Client: The target is a TetR family transcriptional regulator C-terminal domain-containing protein from an unclassified Streptomyces: MFYGTLDAEAPDPLRLFQLMVDHAEFNVTQPGLAQMYALLAAEACNEEHPAHAYFRDRYDRVVGFIERCLRHGVANGALRQGIDCNAVAREILAVSDGFQLQWGLSGGHWDMPGALRGYLDRLARTLTTDGRGLAVDS

The starting design is a 92-residue minibinder: SKEIEEMYYFNFGLDIAVIINISIELGGDDPKIKKIFDDYVKNPNGTVEEYLKAFKEILEEILKKVKDEKRKKIIEEQIKQVEKLLEYYKKN

The two are predicted to dock like this:
């Protein structure tokens, strides 16, 4: 649902960022699931692991979807020219994964969704043509 | 839509978040699924093998409830993949 539900229309990049925050808010209600995913993904880096191809393909698809959303924002003028959209997409996923790992190590006592929101807001301010970030949800 | 179905096919390997969403959609308050979920999937202290066993049990319970033949085949394939992973972790 979150990252690959629509192939016909790339969402606005800032809407994508909000969906990623929403996904993080769901994940913190599922600590065992988040832990299982992190452990399997790390071990699947071994090419002999039965899930190697699955995690490789999943990472490619998620990065590709984020990249497509960024390129759409550049094409329609919402985001500035000159962005390396593949590199930014990879960075976004890496930060999300890293925050989830840190959250797990904290025993769930860290506001990881809030931290992700802060990161994506700061990133958006560097990417948007008008310098705006994410909408504030008080 | 067909694109959403293709994503379910592709993501069902080890996409646990998708399986949790399906469990909520199909089961809601099913006591057996909820117990497995509470005992293992919400517990941050399990081993990978323990999580995989719990995941397999959830898939088996979902399979009993699914009536669509296409979804049944998807769930059966997920169970086979989990069994392959369980064998890997038993040997390693």
């Amino acid at each position: 649902m979150f990252y690959g539900t629509l192939d016909a229309e790339a969402p606005d990049p800032l809407r994508l960022f909000q969906l990623m925050v929403d996904h993080a808010e769901f994940n913190v209600t599922q600590p065992g699931l988040a832990q299982m995913y992190a452990l399997l993904a790390a071990e699947a880096c071994n090419e002999e692991h039965p899930a190697h191809a699955y995690f490789r393909d999943r990472y490619d698809r998620v990065v590709g979807f984020i990249e497509r959303c960024l390129r759409h924002g550049v094409a329609n003028g919402a985001l500035r020219q000159g962005i390396d959209c593949n590199a930014v997409a990879r960075e976004i996923l890496a930060v999300s994964d890293g925050f989830q790992l840190q959250w797990g190590l904290s025993g769930g006592h860290w506001d990881m969704p809030g931290a992700l929101r802060g990161y994506l807001d700061r990133l958006a301010r560097t990417l948007t043509t008008d310098g705006r970030g994410l909408a504030v949800d008080s | 839509s067909k694109e959403i179905e293709e994503m379910y096919y592709f993501n069902f390997g080890l996409d646990i978040a998708v399986i949790i969403n399906i469990s909520i959609e199909l089961g809601g308050d099913d006591p057996k699924i909820k117990k497995i979920f509470d005992d293992y999937v919400k517990n941050p202290n399990g081993t990978v093998e323990e999580y995989l066993k719990a995941f397999k049990e959830i898939l088996e319970e979902i399979l009993k409830k699914v009536k669509d033949e296409k979804r049944k085949k998807i769930i059966e394939e997920q169970i086979k993949q989990v069994e392959k992973l369980l064998e890997y972790y038993k040997k390693n």

Where does it sit?

Consultant: Mainly on the target's helical residues L33, M36, L39 and L40, extending to its H49–P50 loop and to Y54 and R58. Every structure and binding outcome here is computed, not measured. Mutations are always in the binder, and each mutant is compared with the parent, the best design so far.

Client: Helix 1's F10 has no steady contact, while helix 4's L52 rests on target M36. Would F10Y with L52E leave binding unaffected?

Consultant: No, predicted binding drops, and no reliable pose emerges. Putting a charge against methionine may be costly, though F10Y could contribute.

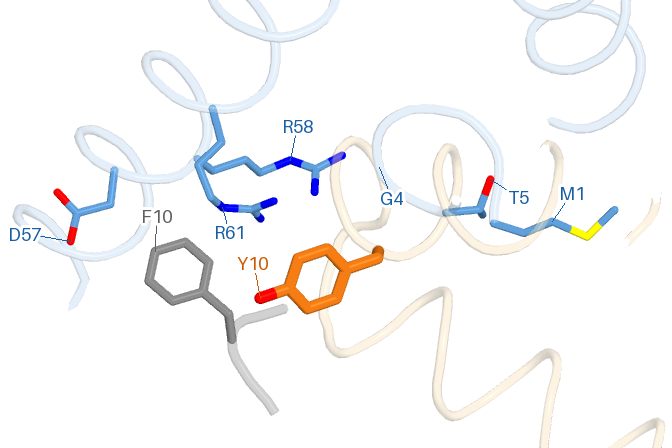
F10Y overlaid on the parent's pose near target D57, R58 and R61, with the old side chain gray, the new one orange and target residues blue. Only one of the repeated predictions is pictured each time, with dashes for its possible hydrogen bonds; the discussion ignores those that don't recur across predictions.

Client: Helix 2's D15 has a salt bridge to target R58 and a backbone hydrogen bond with Y54. Y51 lies on target G32 and M36, and helix 5's L85 on target P50. How would D15Y, Y51H and L85G change engagement?

Consultant: Predicted engagement weakens sharply, with no dependable placement. Tyrosine cannot form that salt bridge, and glycine gives up both packing and helix stability, but the effects cannot be separated.

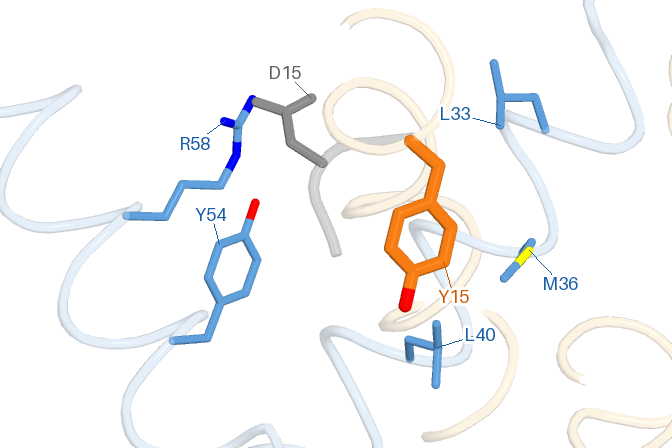
D15Y overlaid on the parent's pose near target Y54 and R58.

Client: Loop residue P44 grazes target P31, G32 and Q35. Would combining P44Y with F10Q and L52V, at the M36 contact, loosen the grip?

Consultant: Yes, the modelled grip loosens greatly and the pose is uncertain. Valine may be too short for M36, or the loop may miss its rigid proline.

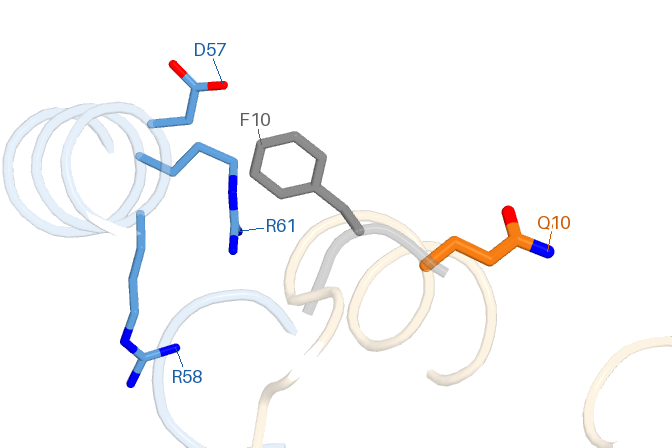
F10Q overlaid on the parent's pose near target D57, R58 and R61.

Client: Loop residue L14 brushes target Y54, I20 meets target L33, and Y88 covers target H49 and P50. Is the L14W, I20F, Y88V mutant stronger?

Consultant: No, it is predicted to be far weaker, without a trustworthy pose. Losing an aromatic face against proline is one plausible cost, and crowding from the added rings is another.

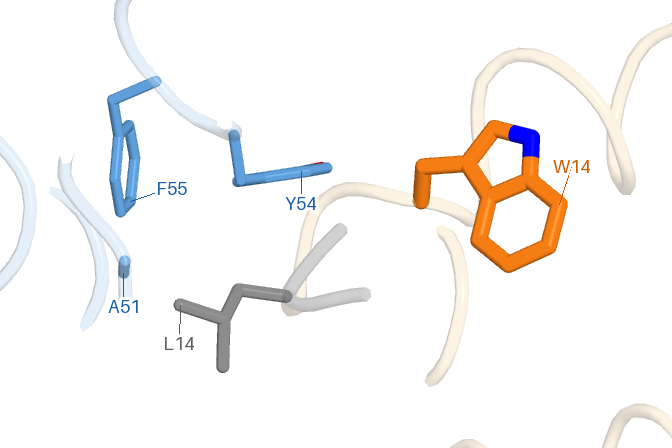
L14W overlaid on the parent's pose near target A51, Y54 and F55.

Client: Y89 lies against target L40 and E43 and hydrogen-bonds to E43 and H49. Would Y89F, with Y51K by target M36 and L85R by target P50, leave binding unaffected?

Consultant: No, computed binding falls steeply, and no convincing complex forms. Phenylalanine lacks the hydrogen-bonding hydroxyl, and the other mutations bring charges to nonpolar surfaces; any of these could matter.

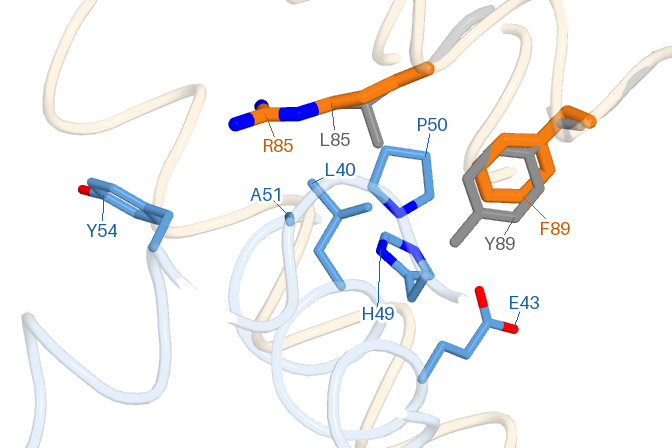
L85R and Y89F overlaid on the parent's pose near target L40, E43, H49 and P50.

Client: E3 only skims target A8. How would E3L change engagement, alongside Y51F and Y89N at those same tyrosine contacts?

Consultant: It weakens greatly in the prediction, again with no reliable pose. Asparagine is polar but short, so position 89 may need both ring and hydroxyl, although neither of its mutations is tested alone.

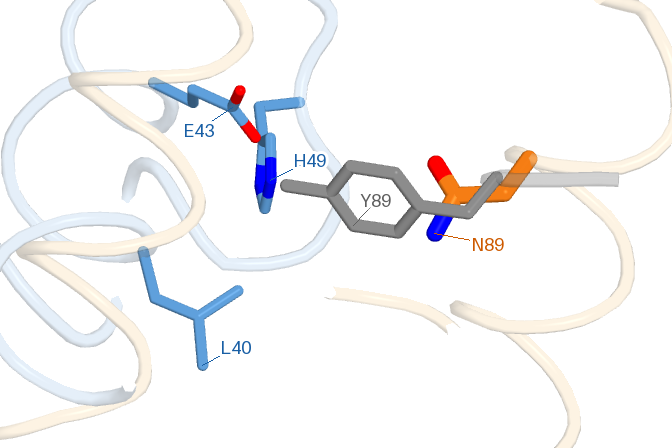
Y89N overlaid on the parent's pose near target L40, E43 and H49.

Client: Would F10W and L14D, replacing residues with little contact beyond a brush with target Y54, cost any grip?

Consultant: No, the predicted grip stays about the same, in a shifted pose. W10 grazes target F2, while D14 meets Y37 and forms a salt bridge with R58. Binder E5, Y8 and F12 also reach target R15, L16 and L19, respectively. The contacts don't explain why this brings no gain, and the parent stays.

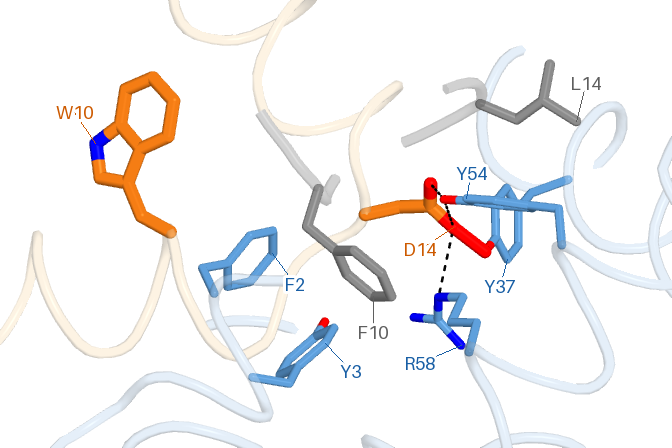
L14D and F10W near target F2, Y37 and R58, with the old binder overlaid on the new pose.

Client: I4 has no steady contact, D15 pairs with target R58, and L52 meets target M36. Is the I4V, D15I, L52E mutant stronger?

Consultant: No, far weaker by prediction, with no credible placement. It removes a charge pair and puts a charge at a greasy contact, both suspects in earlier losses.

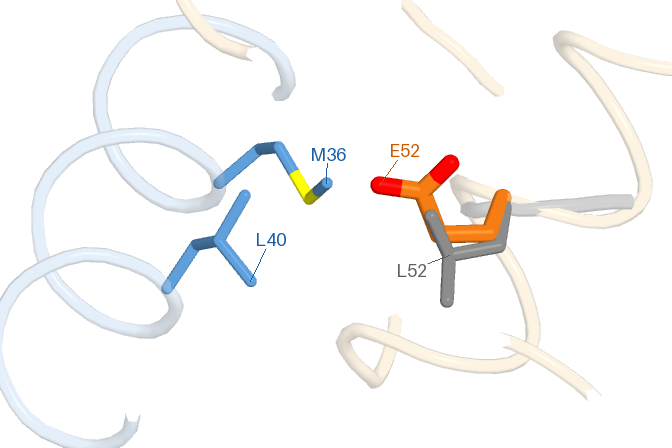
L52E beside target M36 and L40.

Client: Helix 3's V41 touches target L33 and makes backbone hydrogen bonds with G32 and L33. Would V41A, with I4T away from the interface, leave binding unaffected?

Consultant: Yes, essentially unaffected in the model, so neither is kept. The pose shifts, T4 skims target D7, and binder Y8 and F37 gain target G4 and L33. A41 retains valine's contacts, probably because backbone bonds need no particular side chain.

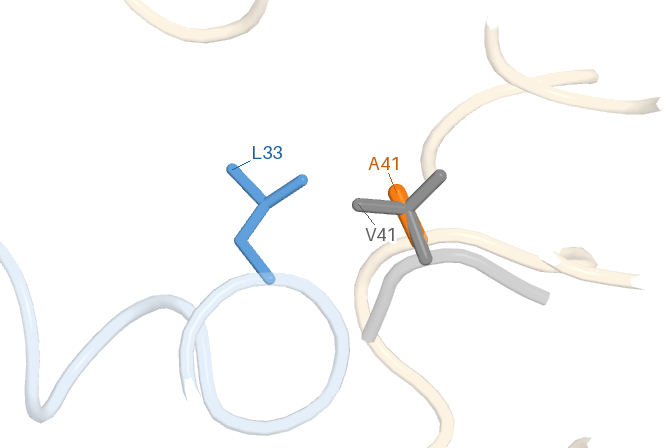
V41A beside target L33.

Client: M7 rests on target G4, while E3 and L14 only brush target A8 and Y54. How would E3Y, M7W and L14F change engagement?

Consultant: Predicted engagement is about unchanged, and the parent stands. In a shifted pose, W7 and N11 meet target H23, F14 reaches L40 and has a backbone hydrogen bond with Y54, and Y3 finds no steady partner. Extra aromatic bulk apparently offers little here.

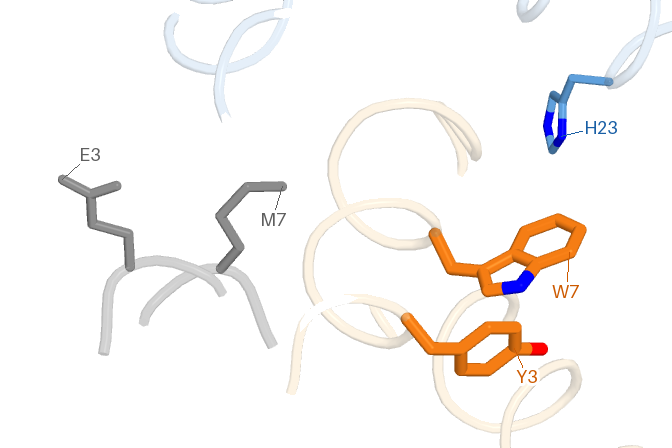
M7W and E3Y with target H23, the old binder overlaid on the new pose.

Client: L14 grazes target Y54, I20 contacts L33, and F37 contacts Q30. Would L14E, I20L and F37Y lose grip?

Consultant: No, the expected grip is similar, and they are not carried forward. The pose moves, L20 keeps target L33, Y37 only brushes Q30, and E14 skims H23, N27, Y37 and R58. Position 14 seems tolerant of quite different chemistry.

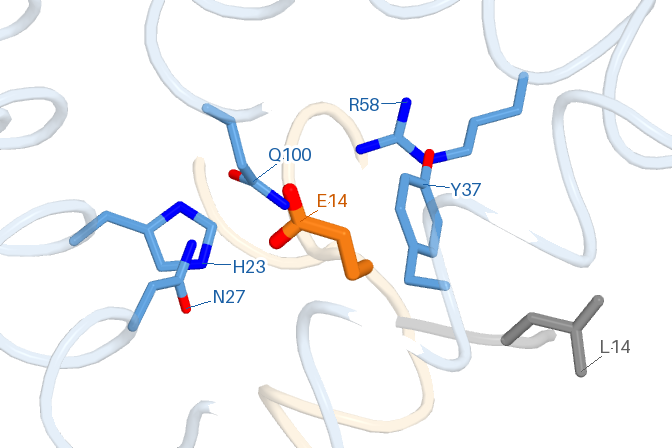
L14E near target H23, N27, Y37 and R58, with the old binder overlaid on the new pose.

Client: Helix 4's V48 sits on target L39 and L40, I20 on L33, and P44 lightly by P31. Is the I20P, P44K, V48L mutant stronger?

Consultant: No, it is predicted to be equivalent, so the parent remains. L48 keeps both target leucines, P20 meets F26, and K44 meets P31. As the pose shifts, binder Y40 gains target L33 and M36, but Y89 leaves L40 and V41 loses its backbone bond to L33. Gains and losses may cancel.

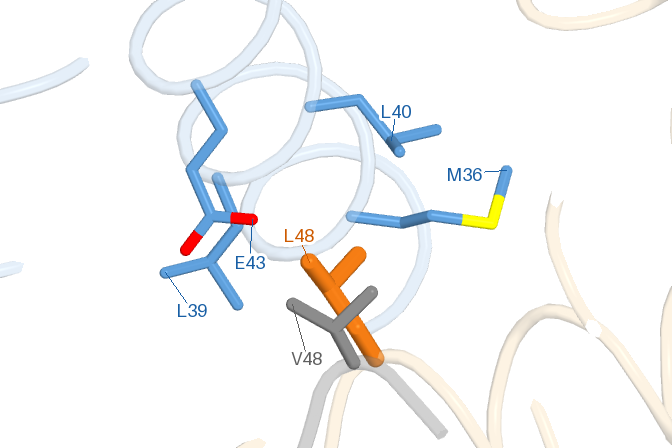
V48L beside target M36, L39, L40 and E43.

Client: F12 in helix 1 and Q81 in helix 5 have no steady contacts, and N21 grazes target F26. Would F12M, N21K and Q81L leave binding unaffected?

Consultant: No, predicted binding rises, and this becomes the parent. In a shifted pose, M12 nestles among target M20, V62, F65 and I66, with a backbone hydrogen bond to R58. K21 lies on target F26, L81 covers A51 and Y54, and binder M7 and Y8 gain target F65, L16 and L19. Flexible methionine may fit that hydrophobic pocket better than a rigid ring, though the three mutations share the credit.

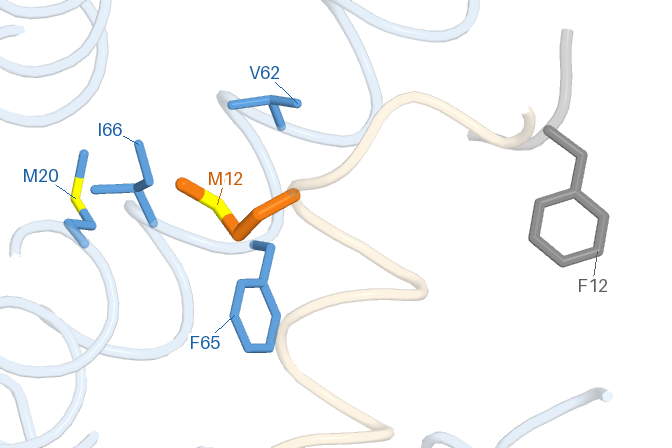
F12M among target M20, V62, F65 and I66, with the old binder overlaid on the new pose.

Client: In this parent, I20 touches target L33, V48 touches L39, and F55 has no steady contact. How would I20S, V48L and F55Y change engagement?

Consultant: It strengthens in the prediction, and all three carry forward. S20 meets target F26 and hydrogen-bonds to Q30, L48 spans M36, L39 and L40, and Y55 reaches M36. Binder G13 takes over the backbone bond to target R58, while Y8 loses target H23 and L14 gains it. Leucine's reach plausibly helps, but V48L also appears in an earlier tie, so context seems to matter.

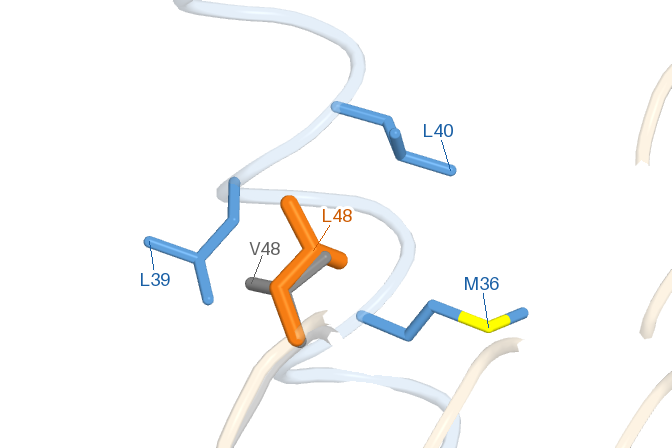
V48L against target M36, L39 and L40.

Client: Helix 3's Y40 brushes target G32, and Y51 covers G32, Q35 and M36. Would Y40L with Y51Q loosen the grip?

Consultant: No, the modelled grip tightens, making this the parent. L40 settles on target L33, and Q51 keeps M36. Binder Y55 adds target L33 and D15 lies against Y54, while I74 leaves Y3. Slimmer side chains may let the helices seat better around target L33. Tyrosine at 51 is evidently dispensable in this setting.

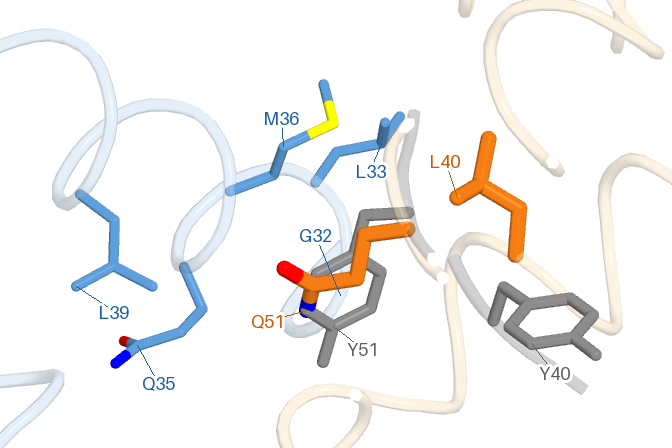
Y51Q and Y40L near target G32, L33, Q35 and M36.

Client: M7 now touches target Y3, Y8 spans L16, L19, M20 and H23, and L48 spans M36, L39 and L40. Is the M7I, Y8K, L48F mutant stronger?

Consultant: No, it is predicted to be far weaker. I7 and K8 have no steady contacts, and binder M12, D15 and Q51 lose their packing with target I66, Y54 and M36, respectively. F48 keeps leucine's partners, so losing Y8's ring from its hydrophobic patch is the likeliest cause, though it is not isolated.

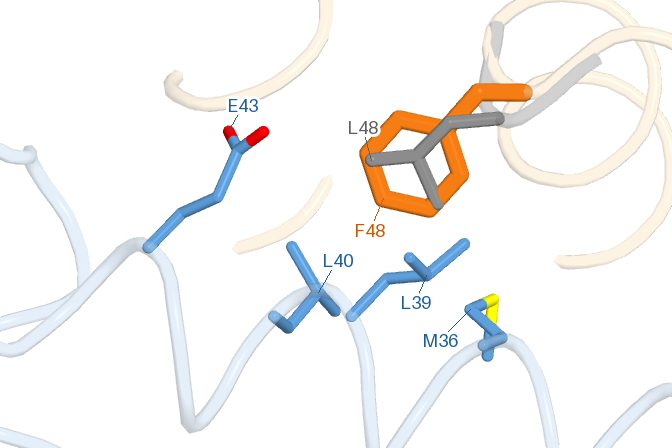
L48F beside target M36, L39, L40 and E43.

Client: Which design comes out best?

Consultant: The one carrying F12M, I20S, N21K, Y40L, V48L, Y51Q, F55Y and Q81L, with a confidently modelled interface and far better predicted binding than the start: SKEIEEMYYFNMGLDIAVISKISIELGGDDPKIKKIFDDLVKNPNGTLEEQLKAYKEILEEILKKVKDEKRKKIIEEQIKLVEKLLEYYKKN

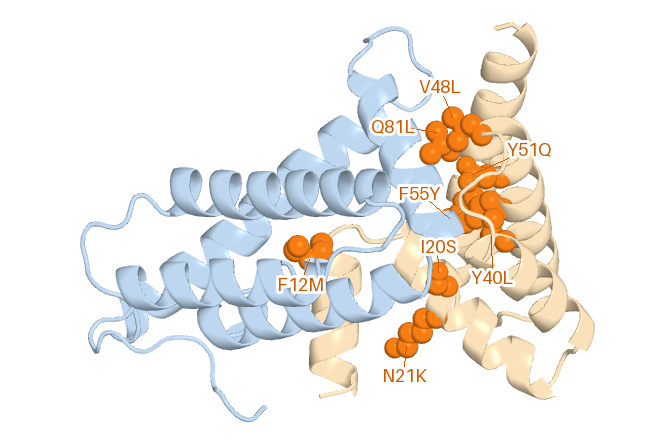
The final complex, with the target pale blue, the binder pale orange and side chains that differ from the start as orange spheres.

Client: What does this target want from a binder?

Consultant: The predictions favor broad nonpolar coverage with polar anchors. Binder Y8 offers a ring to target L16, L19, M20 and H23, and M12 a flexible chain to V62, F65 and I66. Binder I16, F37, L40, L48 and Y55 cover the target's L33–L40 stretch, while L81, L85 and Y88 cover the region from H49 to Y54. For hydrogen bonds, they favor a small hydroxyl at 20 for target Q30, aspartate at 15 for Y54, and tyrosine at 89 for E43 and H49.

They disfavor charges at binder positions 8, 52 and 85, and replacing D15, Y88 or Y89. Those mutations all come in combinations, so each warning is an inference.